# Redesigning a minibinder against a Cupin 2 conserved barrel

The target was a Cupin 2 conserved barrel protein from Burkholderiaceae.

Target sequence: MSTRNILVLAAAFVFGASHALAHDTAGAEEIVTPVMKQAIPEAAGKNVLMATVFYKPGQASEAHTHPGSIFAYVLEGRVTSQLEGSPAKTYGPGESWYEPPGAHHVVSKNASATKPAKLLVFAIAGDGEPIKQPLPH

Starting binder sequence: SLAKDILAFFDSAAEGGNINSLEFRVQFMRLAVKFMKYMIKNTTDPKKKKEYKQLLRAFQKRLKKLEAQLQ

Folding the sequences together gives this model.
Amino acid sequence: MSTRNILVLAAAFVFGASHALAHDTAGAEEIVTPVMKQAIPEAAGKNVLMATVFYKPGQASEAHTHPGSIFAYVLEGRVTSQLEGSPAKTYGPGESWYEPPGAHHVVSKNASATKPAKLLVFAIAGDGEPIKQPLPH
Amino acid sequence: SLAKDILAFFDSAAEGGNINSLEFRVQFMRLAVKFMKYMIKNTTDPKKKKEYKQLLRAFQKRLKKLEAQLQ
Repeated sequence: MSTRNILVLAAAFVFGASHALAHDTAGAEEIVTPVMKQAIPEAAGKNVLMATVFYKPGQASEAHTHPGSIFAYVLEGRVTSQLEGSPAKTYGPGESWYEPPGAHHVVSKNASATKPAKLLVFAIAGDGEPIKQPLPH
Repeated sequence: SLAKDILAFFDSAAEGGNINSLEFRVQFMRLAVKFMKYMIKNTTDPKKKKEYKQLLRAFQKRLKKLEAQLQ
């Protein structure tokens, strides 16, 4: 590392602090707010969950899967969603998509760099099942 | 029952119809309203109850608009 590279590291430290602030605001994961989790008496061992999902501008979920079915409804903004094996589509307010059990949700992101987005999500999950899992190897 | 309505809705969505049709949007919003009424009835936290009531009113307005289009 030459003297020039040391100066670049010092400048990167200053920009790194600014980059870290931007990373904290832009790189934070989406906010999932549980509204409800309730047993379904007529379907033993199953629960219904309802949650809202909030995306800051430009924010994306990590790729994931759900053991149970998911129905997602756009409350505000625009969300780009893609299940593996299907084309990506961008959904606006009042539009929905369905995720079958075990589907790989490879893209889920706010399509706007300037406006927030919000989903209402219904999910079915068995007792002790996680709602969301990393994609399998 | 609410459980029956949930299971029927997910069965319909799984069958691959047009889930963005007016009928499916009405079905979903009816279900969301039912859940919010259930949560309001079963919540003792006054701050959460107030938030749920506000959300319920928003869903009811959306549902009324959607149902008017159905006629």

Every structure and every binding effect described here was computed, not measured, and any of them could be wrong.

## Helix 1, the loop and helix 2 across the barrel face

The first mutant was built on the starting design, which served as the first working design. It carried the substitutions F10Y and A14Y on helix 1 and Y38V on helix 2. F10 had packed against the target's S69, I70, F71, F122, A123 and I124, A14 against its Y98, and Y38 had packed on and hydrogen-bonded to its Q38. The modelled interaction got weaker, so the working design was kept. The pose shifted, Y10 kept only F71 and I124, Y14 found no steady partner, and V38 made only a faint contact with the target's M36. Valine cannot form the side-chain hydrogen bond that Y38 had made, which may be part of the loss.

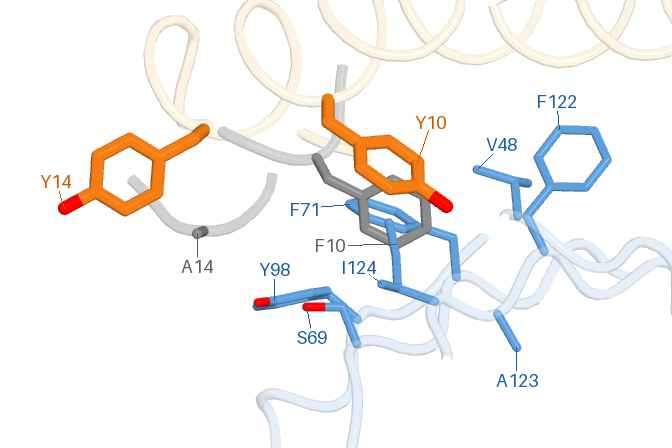
Close-up of F10Y and A14Y, with the old side chains in gray, the new ones in orange and target residues including F71, Y98 and I124 in blue. In every panel, a dashed line is a polar contact in that particular model; the description keeps to bonds found in a majority of the models.

The next mutant combined I19L in the loop with M29H and M36Y on helix 2. In the working design I19 lay against the target's F71, S96 and W97, M29 against its Y73, and M36 against its V35 and M50. The modelled interaction was essentially unchanged, and the working design stayed as it was. L19 held on to W97 and picked up Y98, H29 kept Y73 and added a hydrogen bond to it, while Y36 touched M50 and L120 only lightly. Leucine and isoleucine are similar in size and polarity, which probably made the loop change easy to tolerate.

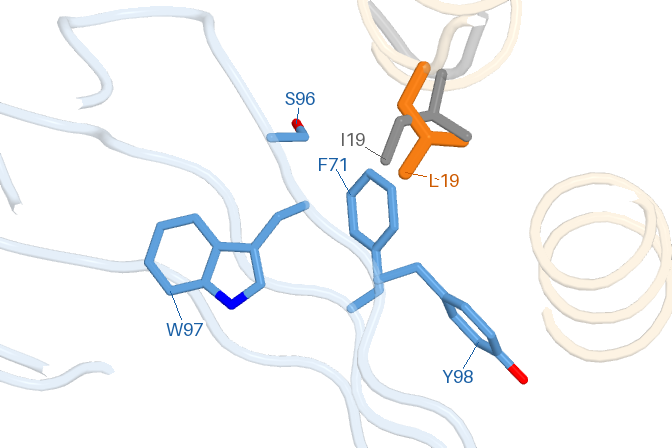
Close-up of I19L beside the target's F71, S96, W97 and Y98.

Three helix 1 substitutions came next: L7F, F10L and A13L. L7 had packed on the target's A43, A13 on its F71 and Y98, and F10 on the broad patch from S69 to F71 and from F122 to I124. The modelled interaction became much weaker, and the working design was retained. The model did not settle on a reliable placement for this mutant, so its contacts cannot be read. Changing the size of three neighbouring side chains at once may have upset the fit of the helix, though no single change can be blamed.

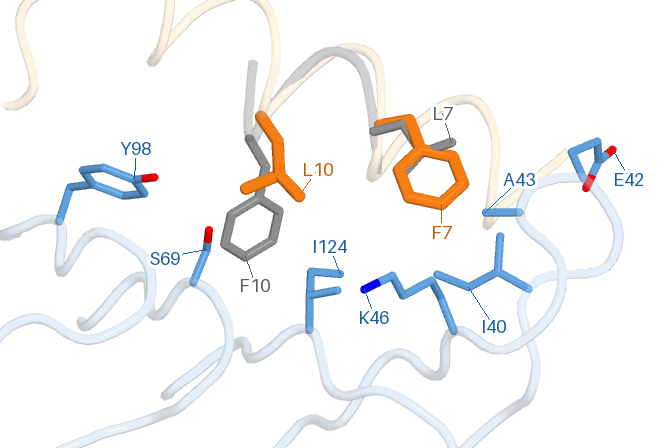
Close-up of L7F and F10L, with the variant laid onto the earlier design's pose, near the target's A43, S69, Y98 and I124.

## The middle of helix 2 and the start of helix 3

A32L on helix 2 was then combined with K47E and K48Q at the start of helix 3. A32 had only grazed the target's L120 and F122, and neither lysine had a steady contact. The modelled interaction got much stronger, and all three substitutions were carried into the working design. L32 lightly touched the target's M50 and L120, Q48 brushed its V35, E47 still contacted nothing, and F9 gained packing on F122. A few other contacts were lost, so the contacts do not explain a gain of this size, nor do they show which substitution mattered.

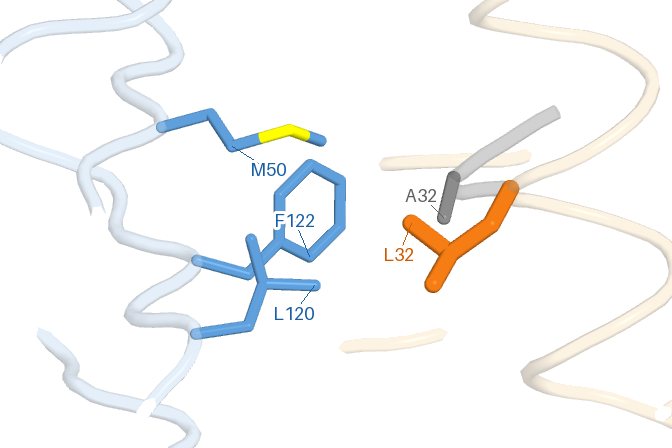
Close-up of A32L near the target's M50, L120 and F122.

## The N-terminus, helix 1 and facing positions on helix 2

On this new working design, a mutant paired L7Y on helix 1 with F28L and M36V on helix 2. L7 had packed on the target's I40 and A43, F28 on its F71, Y73 and F122, and M36 on its M50. The modelled interaction became much weaker, so none of the three was kept. The pose moved: Y7 exchanged A43 for I124, L28 lost F122, and V36 touched nothing steadily. Valine is shorter than methionine, which may be why it no longer reached the target.

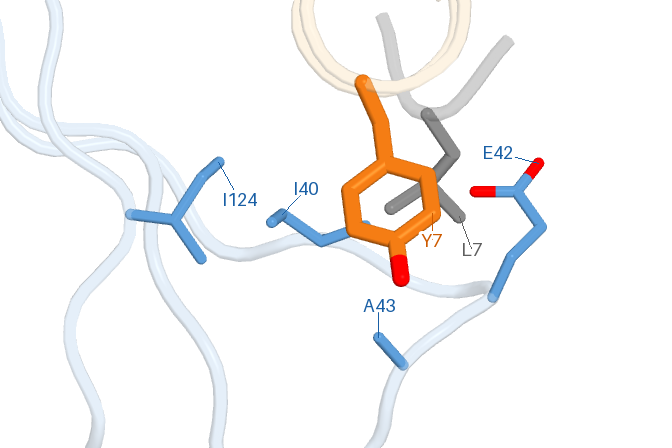
Close-up of L7Y with the target's I40, E42, A43 and I124.

F9E and F10L on helix 1 were tried together with F59L on helix 3. F9 had packed on the target's F71 and F122, F10 on S69, F71, F122, A123 and I124, and F59 on L120. Again the modelled interaction got much weaker, and the working design did not change. No dependable placement emerged, so the new contacts are unknown. The likeliest single problem is the negative charge of E9, set where the target offers aromatic rings.

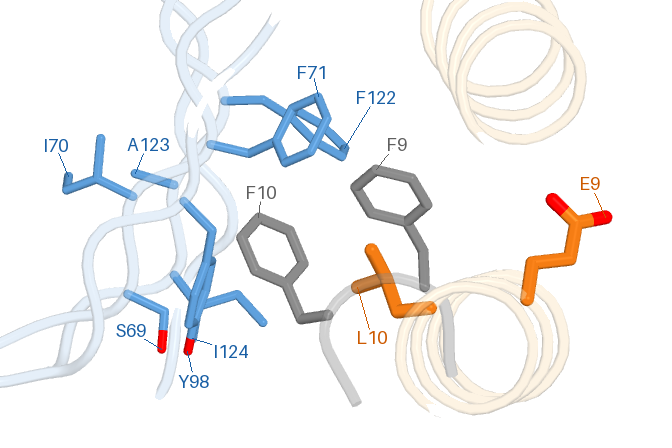
Close-up of F9E and F10L, with the variant laid onto the earlier design's pose, near the target's F71, F122 and I124.

The following mutant carried S1M at the N-terminus, L7M on helix 1 and F28V on helix 2. S1 had hydrogen-bonded to the target's E42, L7 had packed on I40 and A43, and F28 on F71, Y73 and F122. The modelled interaction weakened greatly, leaving the working design in place. The binder adopted a different pose, in which M1 had no steady contact, M7 met the target's L75, and V28 met its M36 and M50. Valine has neither the bulk nor the ring of phenylalanine, which may have cost the helix its hold on the target's aromatic residues.

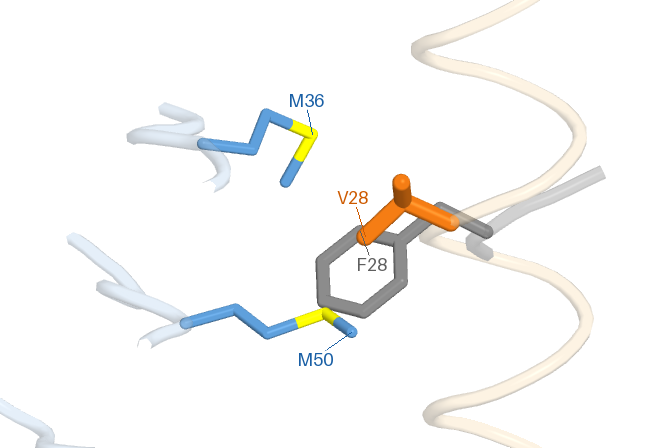
Close-up of F28V, with the old binder laid onto the new pose, beside the target's M36 and M50.

F10D on helix 1 was combined with L32I and M39R on helix 2. F10 had its wide nonpolar contact with the target, L32 only grazed M50 and L120, and M39 packed on the target's M36. The modelled interaction became far weaker, and the working design stood. D10 hydrogen-bonded to S69 but otherwise kept only I124. I32 actually packed on L120 and F122, and R39 still lay on M36. Placing a charge among nonpolar target residues is the most plausible cost.

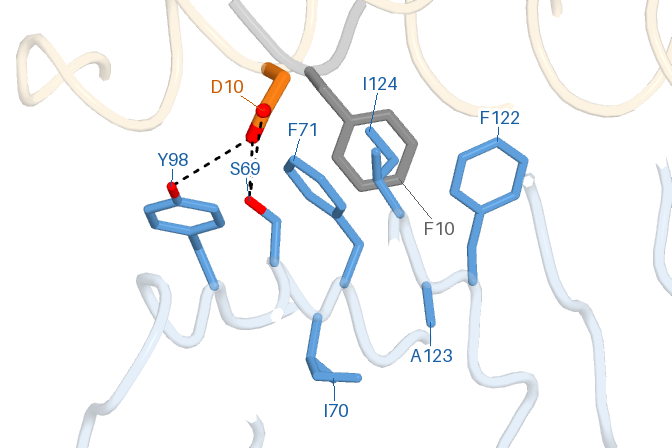
Close-up of F10D among the target's S69, F71, F122, A123 and I124.

Next came S1M, A3E and A14D, all at or near the start of the binder. S1 had hydrogen-bonded to the target's E42, A3 had lightly touched I40, P41 and E42, and A14 had packed on Y98. The modelled interaction got weaker, and the working design was unchanged. M1 lost its hydrogen bond, E3 packed on I40 and P41, and D14 added a hydrogen bond to Y98 without giving up its packing. Two new acidic groups on a helix that begins near the target's own acidic E42 may have been unfavorable.

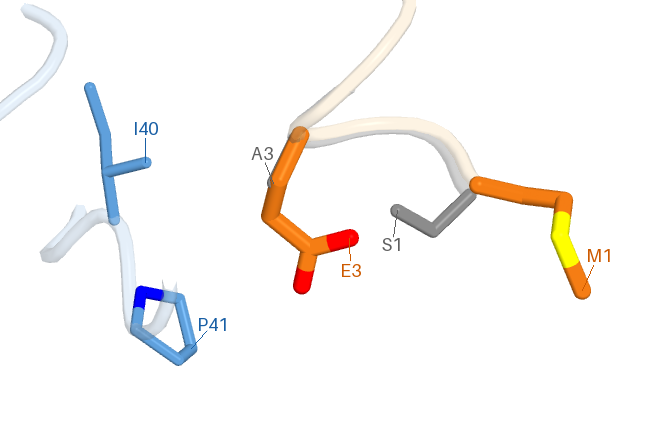
Close-up of S1M and A3E, with the old binder laid onto the new pose, near the target's I40 and P41.

K4P and A13P on helix 1 were joined by M39E on helix 2. K4 had packed on the target's E42, A13 on its F71 and Y98, and M39 on its M36. The modelled interaction was much weaker, so the working design remained. The pose became a different one: neither proline had a steady contact, and E39 hydrogen-bonded to the target's S96. Proline disrupts helices, and two of them in helix 1 probably disturbed the segment that carries F9 and F10.

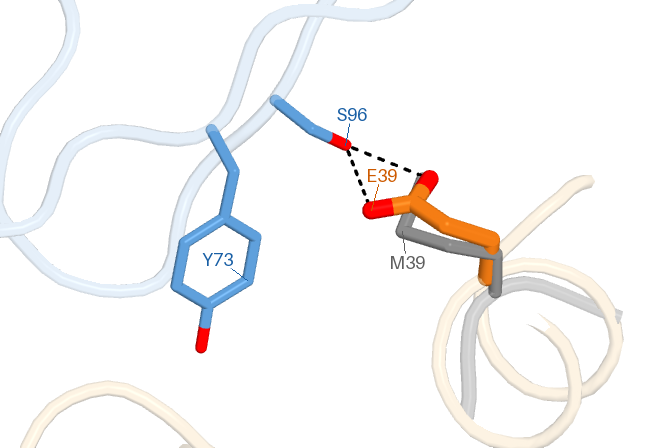
Close-up of M39E, with the old binder laid onto the new pose, near the target's Y73 and S96.

## The loop and the aromatic cluster

The mutant that followed had F9V on helix 1, I19E in the loop and R25K on helix 2. F9 had packed on the target's F71 and F122, I19 on F71, S96 and W97, and R25 had only brushed G94 and E95. The modelled interaction got much weaker, and the working design was kept. With no trustworthy pose, the replacements' contacts stay unknown. One likely factor is E19, which put a negative charge where a nonpolar side chain had met aromatic rings.

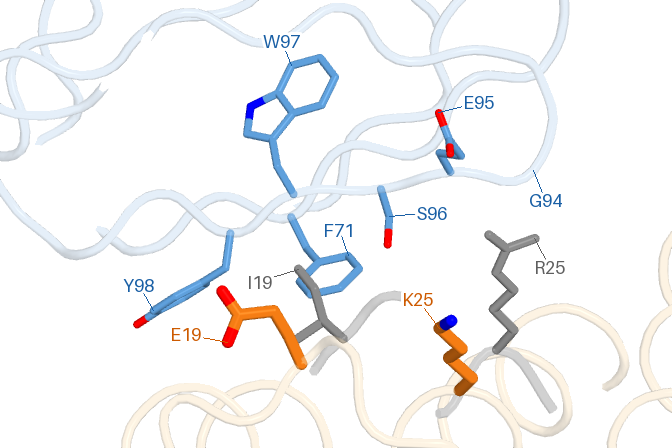
Close-up of I19E and R25K near the target's F71, G94, E95, S96 and W97.

F10Y returned in new company, with F24V on helix 2 and L55A on helix 3. F10 had covered the target's S69, F71, F122, A123 and I124, F24 had packed on F71, and L55 on V35. The modelled interaction got weaker, and the working design was not replaced. Y10 kept F71 and hydrogen-bonded to Y98 but lost the rest, while V24 and A55 had no steady contact at all. Both of those side chains are smaller than the ones they replaced, which probably explains why they fell short of the target.

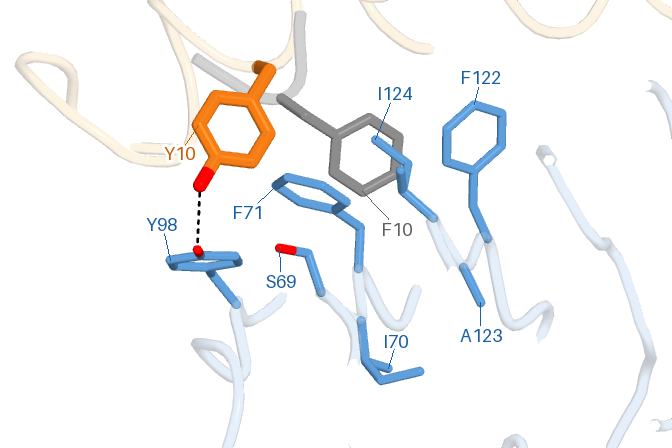
Close-up of F10Y among the target's F71, Y98, F122, A123 and I124.

F10H was then tried with L55I and F59K on helix 3. The old F10 had the same broad contact, L55 packed on the target's V35, and F59 on its L120. The modelled interaction became much weaker, and the working design carried on. The pose was too uncertain to interpret. Histidine is more polar than phenylalanine and lysine is charged, so both would be expected to sit poorly against nonpolar neighbours.

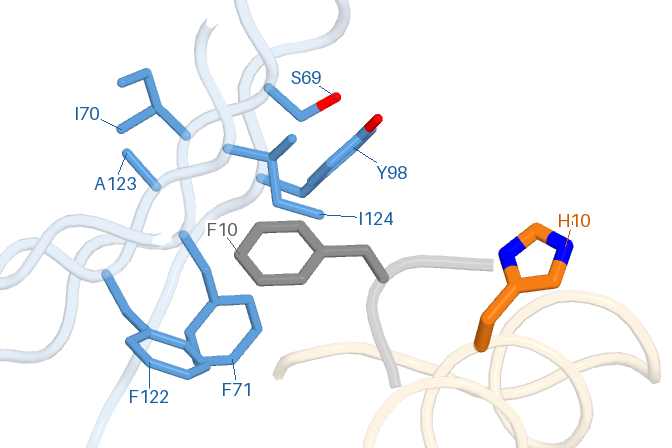
Close-up of F10H, with the variant laid onto the earlier design's pose, near the target's S69, F71, F122 and I124.

S1N at the N-terminus was combined with R25H and F28M on helix 2. S1 had hydrogen-bonded to the target's E42, R25 had brushed G94 and E95, and F28 had packed on F71, Y73 and F122. The modelled interaction was far weaker, and the working design held. The pose shifted, N1 barely met E42, H25 packed on S96, and M28 reached F71 and S96 but lost Y73 and F122. Methionine has no aromatic ring, which may have made it a poor stand-in for F28.

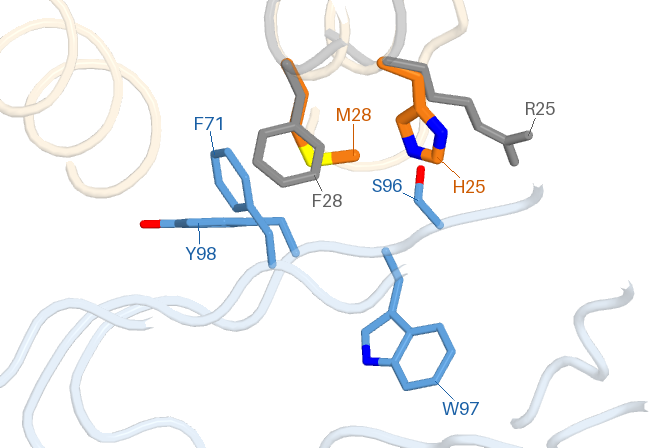
Close-up of R25H and F28M, with the old binder laid onto the new pose, near the target's F71, S96, W97 and Y98.

## Helices 2 and 3 along the target's V35 and M36

A14G on helix 1, F35L on helix 2 and L55Y on helix 3 were introduced together. A14 had packed on the target's Y98, F35 on M36, V48, M50 and F122, and L55 on V35. The modelled interaction got stronger, and the trio joined the working design. G14 only skimmed Y98, and L35 kept M36 and F122 but gave up V48 and M50. Y55 held V35 and added T52, while F59 gained M50. The larger side chain of Y55 may have helped by reaching more of the target, but the three effects were not separated.

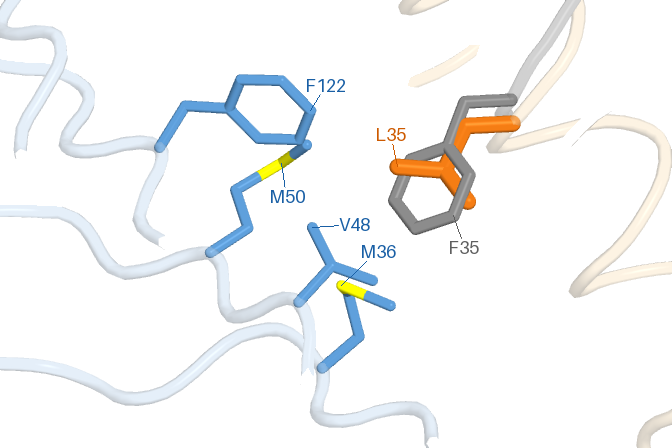
Close-up of F35L near the target's M36, V48, M50 and F122.

Against this updated working design, F9E on helix 1 was tested with L35H on helix 2 and F59M on helix 3. F9 had packed on the target's F71 and F122, L35 on M36 and F122, and F59 on M50 and L120. The modelled interaction got much weaker, so all three were dropped. The model gave no reliable pose. Charge at position 9 and added polarity at position 35 both clash with nonpolar surroundings, a likely reason for the loss.

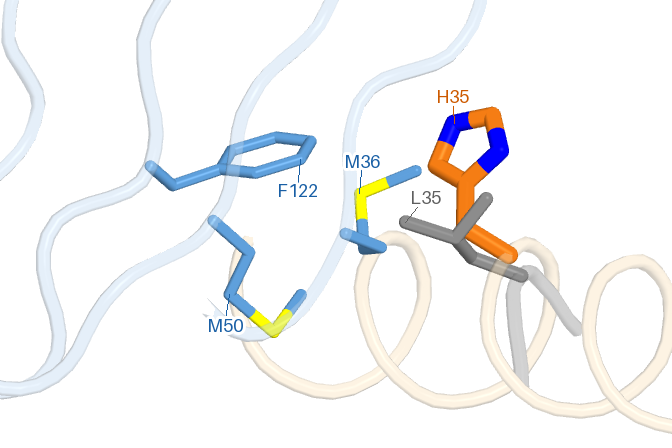
Close-up of L35H, with the variant laid onto the earlier design's pose, beside the target's M36, M50 and F122.

I6T on helix 1, L32I on helix 2 and Y52A on helix 3 followed. I6 had packed on the target's V48 and F122, L32 on F122, and Y52 on V35 and M36. The modelled interaction weakened sharply, and the working design was left alone. Its binding pose could not be predicted with confidence. Alanine lacks most of tyrosine's bulk, so Y52A probably gave up packing on the target.

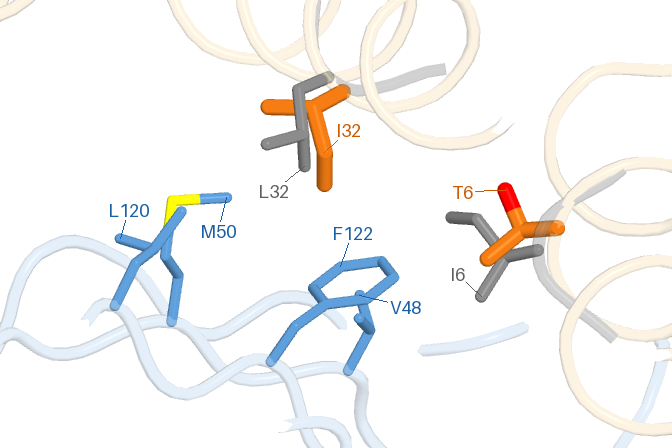
Close-up of I6T and L32I, with the variant laid onto the earlier design's pose, near the target's V48, M50, L120 and F122.

## The polar edge near the target's G94 and E95

Another mutant brought together N20D in the loop, R25S on helix 2 and R62Y on helix 3. The side chain of N20 had hydrogen-bonded to the backbone of the target's S96 while packing on E95, R25 had brushed G94 and E95, and R62 had packed on L75 and hydrogen-bonded to its backbone. The modelled interaction got weaker, and the working design was kept. D20 formed a salt bridge with the target's K89, S25 and Y62 each hydrogen-bonded to the backbone of G94, and Y62 packed on Y73. Polar contacts were exchanged rather than simply lost, so the contacts do not clearly explain the decline.

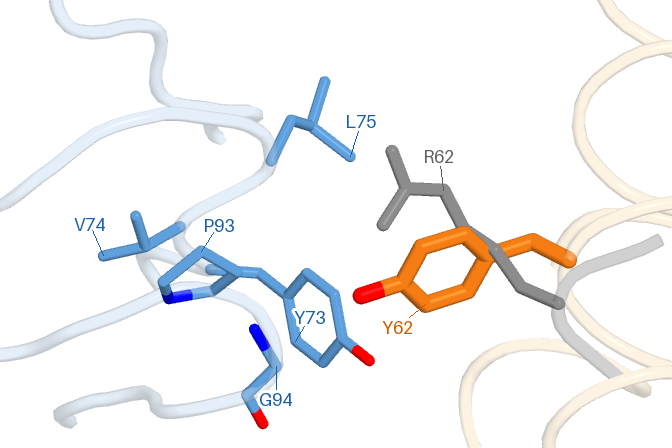
Close-up of R62Y near the target's Y73, L75 and G94.

## The complete interface

The best design overall was therefore the starting binder with A14G, A32L, F35L, K47E, K48Q and L55Y. Its modelled interaction was much stronger than that of the start.

Final binder sequence: SLAKDILAFFDSAGEGGNINSLEFRVQFMRLLVKLMKYMIKNTTDPEQKKEYKQYLRAFQKRLKKLEAQLQ

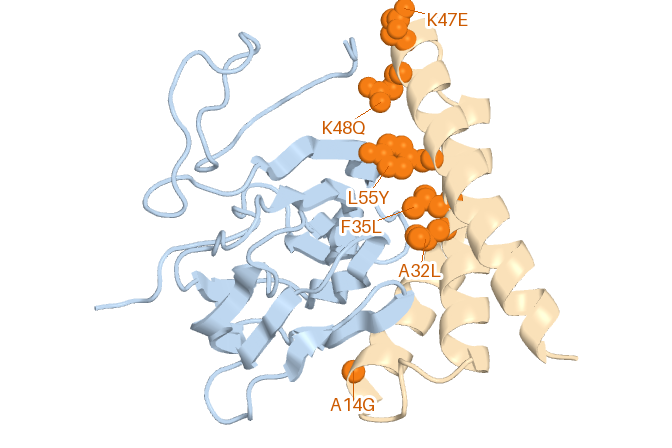
The whole final complex, with the target in pale blue, the binder in pale orange and the side chains that differ from the start shown as orange spheres.

## What this target wants from a binder

The predictions favor a nonpolar, largely aromatic binder face against the target's F71, Y73, L120, F122 and I124. F9, F10 and F28 are its centre. Every replacement tried at these positions came in a mutant with a weaker modelled interaction, whether the new side chain was aliphatic, polar or charged, although other substitutions were always present. F59 on helix 3 looks similar, since leucine, lysine and methionine all appeared in much weaker mutants.

Around that centre, the predictions favor side chains of fitting size. L7 suited the patch at the target's I40 and A43 better than mutants with phenylalanine, tyrosine or methionine there. Position 35 accepted leucine, but not, it seems, histidine. Position 55 appeared to suit tyrosine, which reached the target's V35 and T52. Position 19 tolerated leucine in place of isoleucine, whereas glutamate appeared in a much weaker mutant. At position 14, near the target's Y98, glycine was part of a gain, while tyrosine and aspartate were part of losses.

At the edges, the predictions favor keeping S1 near the target's E42, N20 near S96 and R62 near L75, where each makes a hydrogen bond. What they advise against most clearly is charge within the aromatic centre and proline within helix 1. The benefit of A32L, K47E and K48Q remains a shared one, with no contact that accounts for it.